# Nanobody design against a Citrus argininosuccinate lyase C-terminal domain-containing protein

Target sequence: MDDSSASYIHLVHHLIEECLVFNMSKEECMEALSKHANIKPVITSTVWKELEKENKEFFEAYARKNAERATVMETRERIEKMLANSTTIRDTK

Starting nanobody (VHH): QVQLVESGGGLVQVGGSLRLSCVVSGSISSRSIMGWYRQAPGKRREMVADIITEDNIVYAGSVKGRFTISRDNAKKTSYLQMNNVKPEDTGVYYCRLLSPNGYWGQGTQVTVSS

Predicted complex (target, then binder):
Amino acid sequence: MDDSSASYIHLVHHLIEECLVFNMSKEECMEALSKHANIKPVITSTVWKELEKENKEFFEAYARKNAERATVMETRERIEKMLANSTTIRDTK
Amino acid sequence: QVQLVESGGGLVQVGGSLRLSCVVSGSISSRSIMGWYRQAPGKRREMVADIITEDNIVYAGSVKGRFTISRDNAKKTSYLQMNNVKPEDTGVYYCRLLSPNGYWGQGTQVTVSS
């Protein structure tokens, strides 16, 4: 495996964890990382799916918690908070 | 490349307390999402607690109010404080990182004696 490819996957994994901190869905995470970190949505989706496969109970609880939250209209607020608090995204610009 | 080492398990009396530790080594972020899982004989491994942030923690209902998860990011260590333990808490406790590769520790045995 190429060291640069492994580093890229670690970056994507880390950014997904930051999205999880702000209770973002997979789709919100894909959109945010595409728009603000230039990560193709398919790559984000692939890493997210691997996380789900290996961490089923976490993601089941996470999805249930998010279903209890208010509507999709708060999505912009969560993305903005993630961006304001992410040093990793600032470092990639 | 990533290693997880649990410690602190052992024999504890019903109603007693025990503190588990998990040290992570290798190339990971100090802010990785960490969790504790357990498995009793003949049962599936179940979530005990996941810590996303100090303000965003998920507990299994069976341990809420009795167990506390925490972490020391500088030491890459997660702790599980087990208070008021019950016989059903007996099992092997595993530390876990949220990762696409399924990193687990070797587990530490907790046995609650009545």

All structures and binding effects described here come from computation, and none has been measured.

## 1. L98H

The first mutant carries L98H in the binder's CDR3 (numbering is sequential along each chain, not an antibody scheme), and the modelled interface deteriorates. The edit trades an aliphatic side chain for a polar ring. Neither the starting design nor the mutant settles into a reliable pose on the target, so there are no contacts to explain the result. The starting design remains the incumbent.

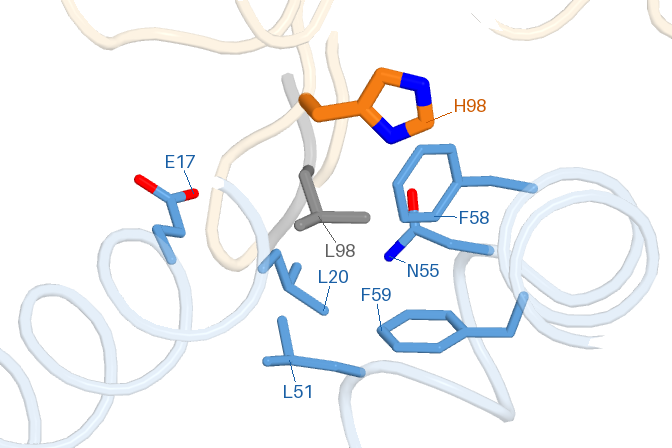
L98H is shown with the old side chain in gray, the new one in orange and target residues Glu17, Leu20, Leu51, Asn55, Phe58 and Phe59 in blue. In every panel, a dashed line is a polar contact in that particular model; the text goes by what most predictions agree on, which may be fewer bonds.

## 2. S99G

With S99G, one position further along CDR3, the modelled interface is essentially unchanged. Glycine removes the serine side chain and frees the backbone, but the binder's placement is uncertain both before and after, so little can be learned about the position. The edit is not kept.

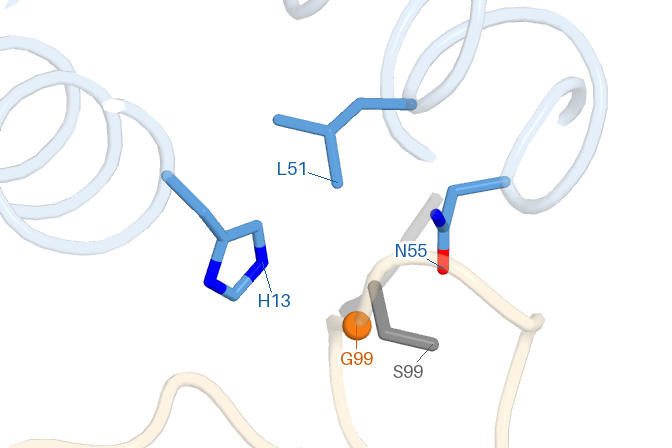
The S99G site is drawn with target residues His13, Leu51 and Asn55.

## 3. V58F

V58F, in CDR2, improves the modelled interface. Where the valine design has no dependable pose, the binder's new Phe58 packs against a helical patch formed by the target's Phe58, Ala61, Tyr62 and Lys65. (Both chains now have a phenylalanine at this number.)

The patch offers aromatic rings, a methyl group and the aliphatic stem of a lysine. A phenyl ring can reach further and cover more of such a surface than valine can, which probably gives the binder an anchor. This mutant becomes the incumbent.

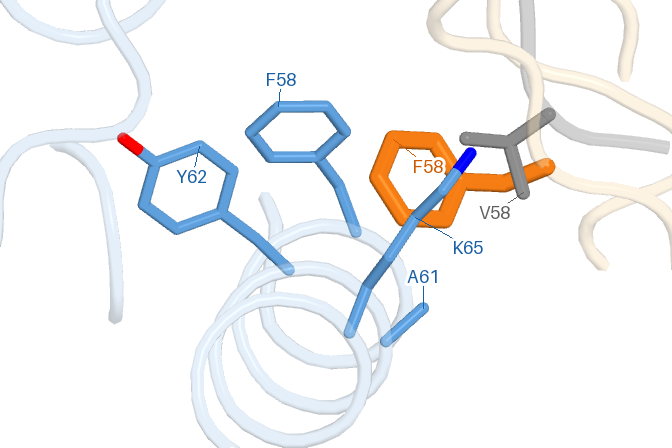
V58F appears beside the target's Phe58, Ala61, Tyr62 and Lys65.

## 4. L98H

When L98H is made on the new incumbent, the modelled interface deteriorates sharply. The binder's Leu98 packs against target Asn55, Phe58 and Phe59, and its backbone hydrogen-bonds to target His13. With histidine there, the complex no longer has a well-defined arrangement.

In this background, leucine's packing against the aromatic residues seems to help hold CDR3 in place, and a more polar ring may be a poor substitute. The incumbent stays.

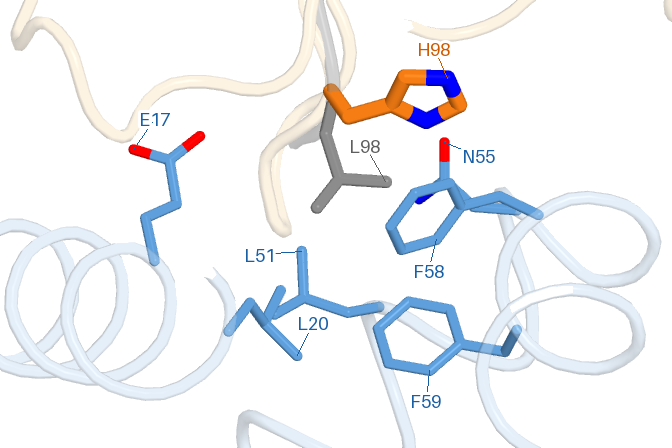
The L98H mutant is laid onto the earlier design's pose, with target Glu17, Leu20, Leu51, Asn55, Phe58 and Phe59.

## 5. L98H/P100L

The next mutant combines L98H/P100L, and the modelled interface improves. The binder's His98 gives up leucine's contacts with target His13, Phe58 and Phe59, but still packs on Asn55 and now hydrogen-bonds to it. Binder Leu100 keeps proline's packing on target His13 and Leu51 and also reaches Glu50.

The other loops adjust too. The binder's Ile52 moves from target Val21 to Leu20, Thr53 takes up packing on Val21, and Asn56 gains a hydrogen bond to the Val21 backbone. In CDR1, Ile33 loses its backbone hydrogen bond to target Glu17 and its contact with Leu20.

This mutant differs from the previous one only by P100L, so that edit is what makes His98 workable, perhaps by adding nonpolar reach and lifting proline's backbone constraint. Leu100 is not tested alongside Leu98, so the value of histidine itself is unknown. Both edits pass into the incumbent.

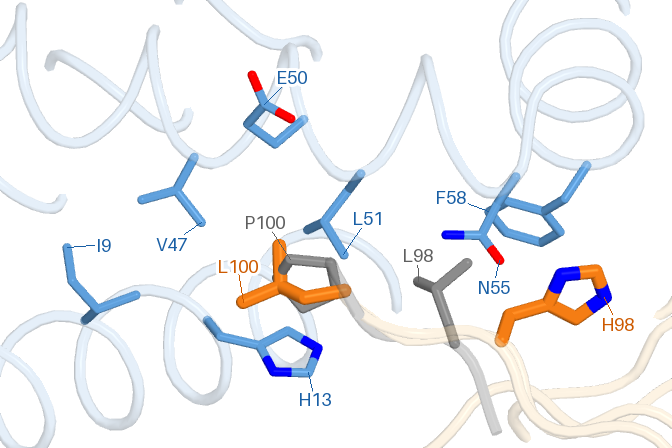
L98H/P100L is shown among target residues Ile9, His13, Val47, Glu50, Leu51, Asn55 and Phe58.

## 6. I52V

I52V shortens a CDR2 side chain, and the modelled interface deteriorates severely. The binder's Ile52 packs on target Leu20 and Phe58, bridging hydrophobic residues from separate helices. The valine mutant cannot be placed with confidence.

Valine is similar in chemistry and only a carbon smaller, which suggests that this spot depends on isoleucine's full reach. Ile52 is retained.

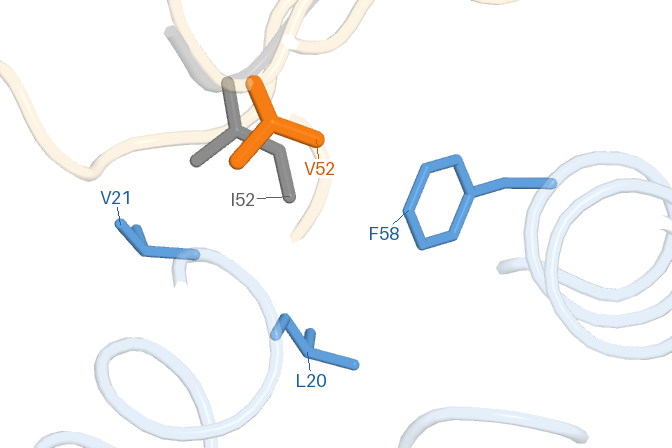
I52V is drawn with the target's Leu20, Val21 and Phe58.

## 7. G102H

Under G102H, late in CDR3, the modelled interface deteriorates. The binder's Gly102 only grazes target Glu54, whereas His102 packs against it and forms a hydrogen bond.

The added contacts do not explain the loss. The loop may need glycine's backbone freedom, or histidine may cost more in space and desolvation than its hydrogen bond returns. The incumbent is unchanged.

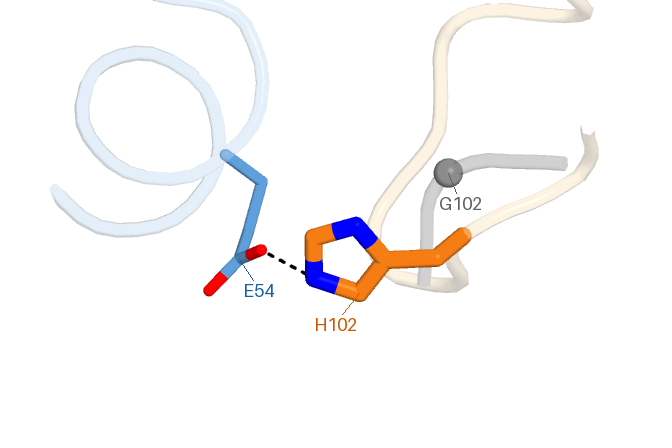
G102H is pictured next to target Glu54.

## 8. F58L

The modelled interface deteriorates with F58L. The binder's Leu58 touches the same target residues as the ring it replaces: Phe58, Ala61, Tyr62 and Lys65.

The differences lie nearby. Binder Ile52 leaves target Leu20 for Val21 and Tyr62, Ile33 picks up Leu20, and Asn56 loses both its packing on Val21 and its hydrogen bond to that residue's backbone. A smaller, nonaromatic anchor appears to let CDR2 settle in a less favorable position. The binder keeps Phe58.

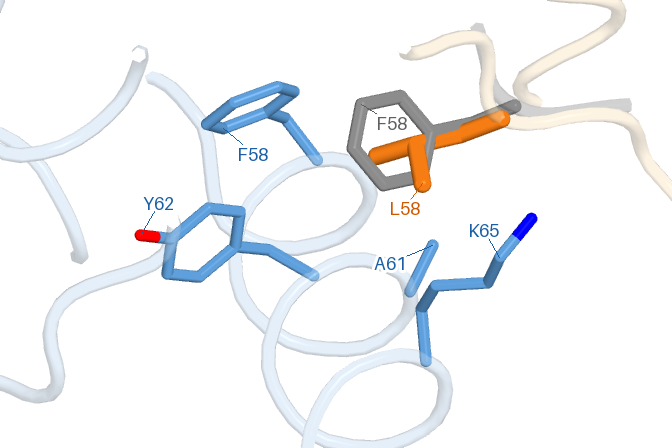
F58L is shown against the target's Phe58, Ala61, Tyr62 and Lys65.

## 9. G102D

G102D causes the modelled interface to deteriorate steeply. The glancing contact between binder Gly102 and target Glu54 gives way to a complex with no trustworthy pose.

Aspartate would put a negative charge close to that glutamate. Since histidine also fares poorly here, a plausible reading is that a side chain is unwelcome at this position and that charge repulsion adds to the penalty. Gly102 stays.

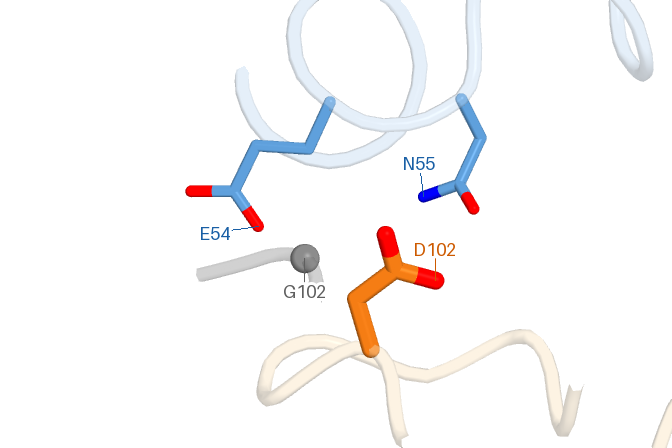
The G102D site is drawn with target Glu54 and Asn55.

## 10. I33F/D55V

This mutant pairs edits in CDR1 and CDR2, I33F/D55V, and the modelled interface deteriorates. The binder's Ile33 packs only on target Phe58, while Phe33 also spreads across Glu17, Leu20 and Val21. Binder Asp55 merely brushes target Arg69, and Val55 makes no lasting contact.

Binder His98 gains packing on target Phe58, but CDR2 shifts much as it does with F58L. Ile52 trades target Leu20 for Val21 and Tyr62, and Asn56 loses its hold on Val21. The larger ring may crowd Ile52 out of its place, or removing the aspartate may cost a weak attraction to the arginine. The effects cannot be separated, and neither edit is kept.

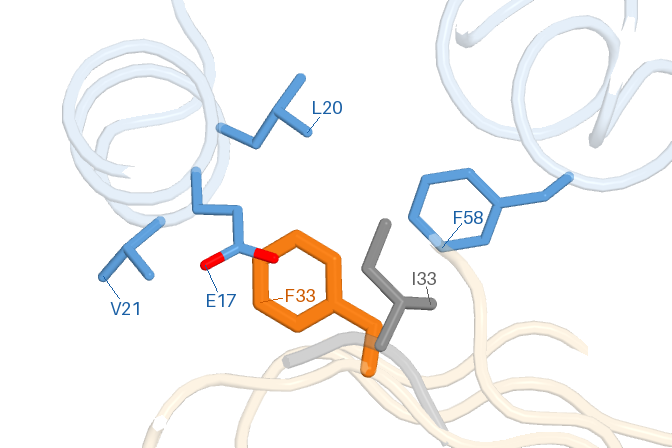
I33F is shown with target residues Glu17, Leu20, Val21 and Phe58.

## 11. T53L

With T53L in CDR2, the modelled interface deteriorates markedly. The binder's Thr53 and its leucine replacement both pack on target Val21, so the contacts offer no explanation. Threonine's compact shape or its hydroxyl may support the loop in a way that leucine cannot. Thr53 remains in the incumbent.

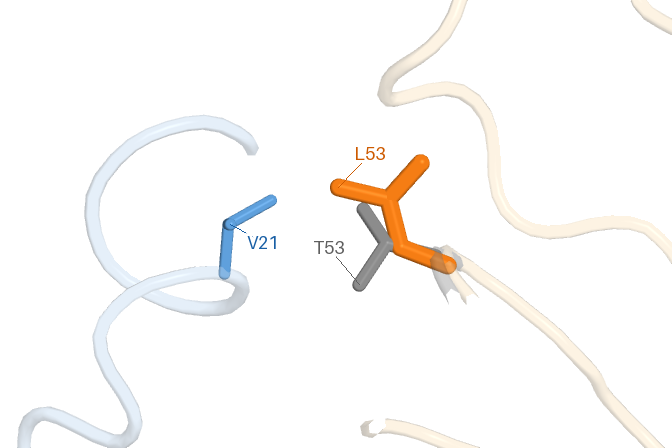
T53L appears beside target Val21.

## 12. S99V

S99V makes the modelled interface deteriorate substantially. The backbone of binder Ser99 hydrogen-bonds to target Asn55. Val99 loses that bond and packs on target His13 instead, while in CDR2 the binder's Asn56 stops packing on target Val21.

Valine branches close to the backbone and restricts its conformation, so it may force CDR3 out of the shape that meets Asn55. The new contact does not compensate, and the edit is dropped.

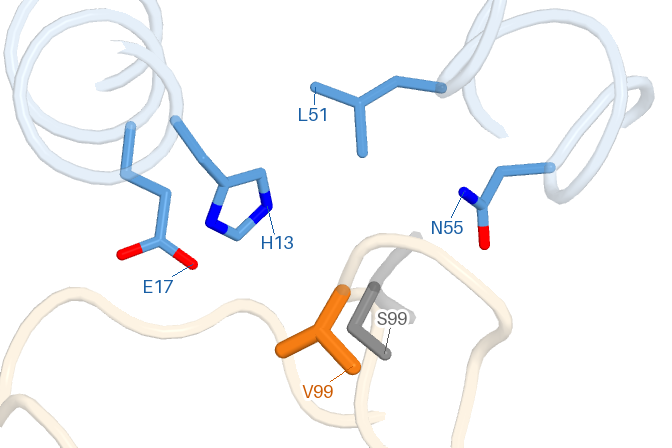
S99V is drawn among the target's His13, Glu17, Leu51 and Asn55.

## 13. L100A

Trimming CDR3 with L100A leads the modelled interface to deteriorate heavily. The binder's Leu100 lies against target His13, Glu50 and Leu51, and the alanine mutant has no convincing pose.

A methyl group probably cannot fill the space between these helical residues. Together with the effect of P100L, this points to Leu100 as an anchor for CDR3, and it is retained.

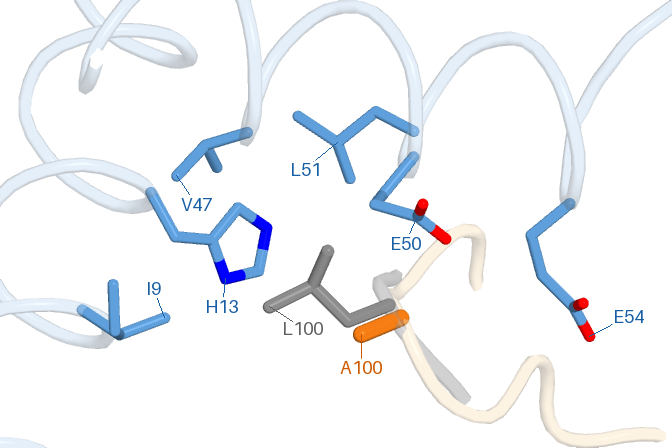
The L100A mutant is laid onto the earlier design's pose, with target Ile9, His13, Val47, Glu50, Leu51 and Glu54.

## 14. N56S

The modelled interface deteriorates sharply with N56S in CDR2. The binder's Asn56 packs on target Val21 and hydrogen-bonds both to its backbone and to Asn23, in the adjoining loop. Ser56 only skims Leu20, Val21 and Asn23. Binder Ile57 also loses its backbone hydrogen bond to target Lys65.

Serine is polar too, but it seems too short to stand in for an amide that offers a donor and an acceptor at the right distance. The incumbent holds.

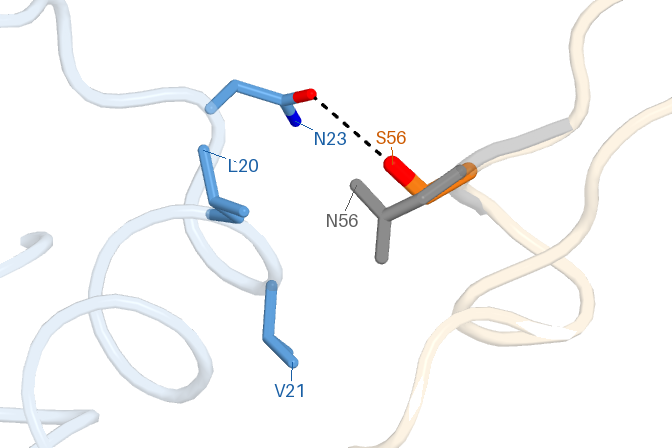
N56S is shown with the old binder laid onto the new pose, near target Leu20, Val21 and Asn23.

## 15. S99G

S99G, now made on the V58F/L98H/P100L incumbent, improves the modelled interface greatly. The binder's Gly99 keeps the backbone hydrogen bond to target Asn55 that serine makes, so no new contact accounts for the gain.

The position works through its backbone, and glycine may let the loop sit closer or with less strain between binder His98 and Leu100. That reading fits the result for valine. The same edit makes no real difference in the starting design, presumably because there is no settled pose to refine. This mutant becomes the incumbent.

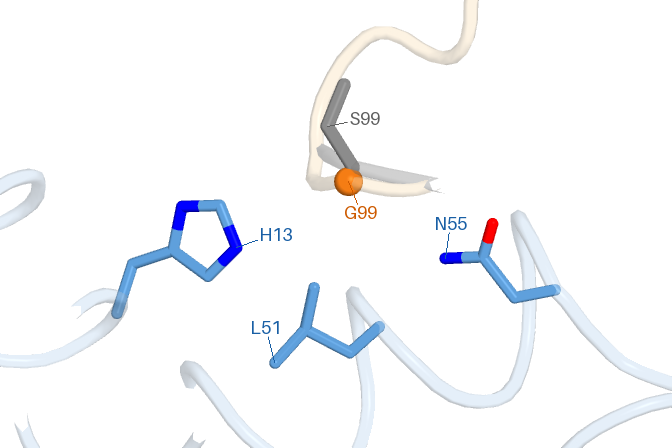
S99G is pictured with target residues His13, Leu51 and Asn55.

## 16. F58L/G99T

With F58L/G99T, the modelled interface deteriorates by a wide margin. Binder Leu58 again contacts target Phe58, Ala61, Tyr62 and Lys65. Binder Thr99 keeps the backbone hydrogen bond to target Asn55 and adds packing on His13.

The shift seen with F58L returns: binder Ile52 moves from target Leu20 to Val21 and Tyr62, Ile33 meets Leu20, and Asn56 loses its bond to the Val21 backbone. Binder Arg31 also loses contact with Val21. F58L is unfavorable alone in an earlier background, and threonine is branched like valine, so both edits may contribute in unknown shares. Neither is kept.

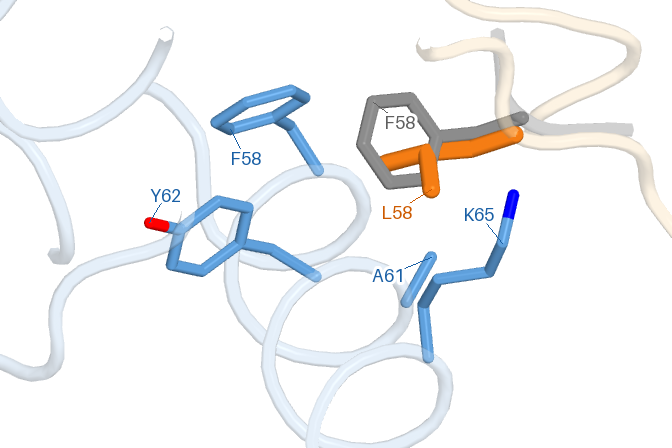
The F58L edit is drawn with the target's Phe58, Ala61, Tyr62 and Lys65.

## The resulting design and what the target favors

The best design is the mutant from trial 15, which carries V58F/L98H/S99G/P100L. Its modelled interface is confidently placed and greatly improved over the start.

Final sequence: QVQLVESGGGLVQVGGSLRLSCVVSGSISSRSIMGWYRQAPGKRREMVADIITEDNIFYAGSVKGRFTISRDNAKKTSYLQMNNVKPEDTGVYYCRLHGLNGYWGQGTQVTVSS

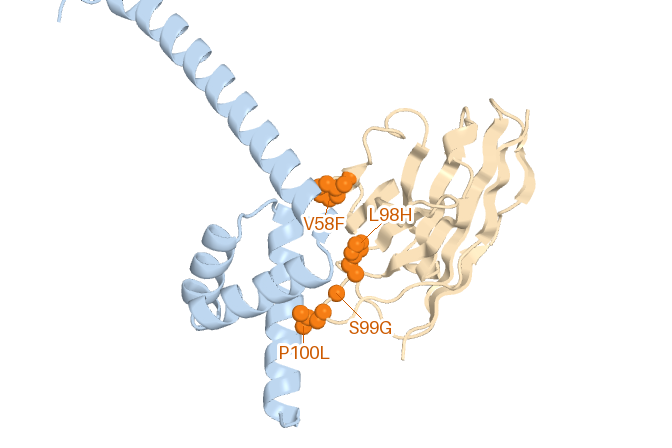
The whole final complex is shown with the target in pale blue, the binder in pale orange and the side chains that differ from the start as orange spheres.

In CDR2, the predictions favor an aromatic ring at binder position 58, set against target Phe58, Ala61, Tyr62 and Lys65. They also favor a full-length isoleucine at 52 on target Leu20, a compact threonine at 53 on Val21, and an asparagine at 56 bonding to the Val21 backbone and Asn23.

In CDR3, they favor leucine at 100 against target His13, Glu50 and Leu51, with glycine at 99 and 102. His98 suits target Asn55, but is favorable only in the company of Leu100.

Several other contacts support the model without being tested. Binder Arg31 forms a salt bridge with target Glu18, while Arg96 forms one with Glu54 and hydrogen-bonds to Asn55. Binder Met47, in the framework, packs on target Glu57, and Asp50 joins Ile33 on target Phe58.

The predictions argue against shrinking binder positions 52, 56, 58 or 100, placing leucine at 53, using a branched side chain at 99, or putting an acid near target Glu54. Extra contacts are no guarantee of a better modelled interface, and mutants that pull Ile52 off target Leu20 and Asn56 off the Val21 backbone consistently fare worse.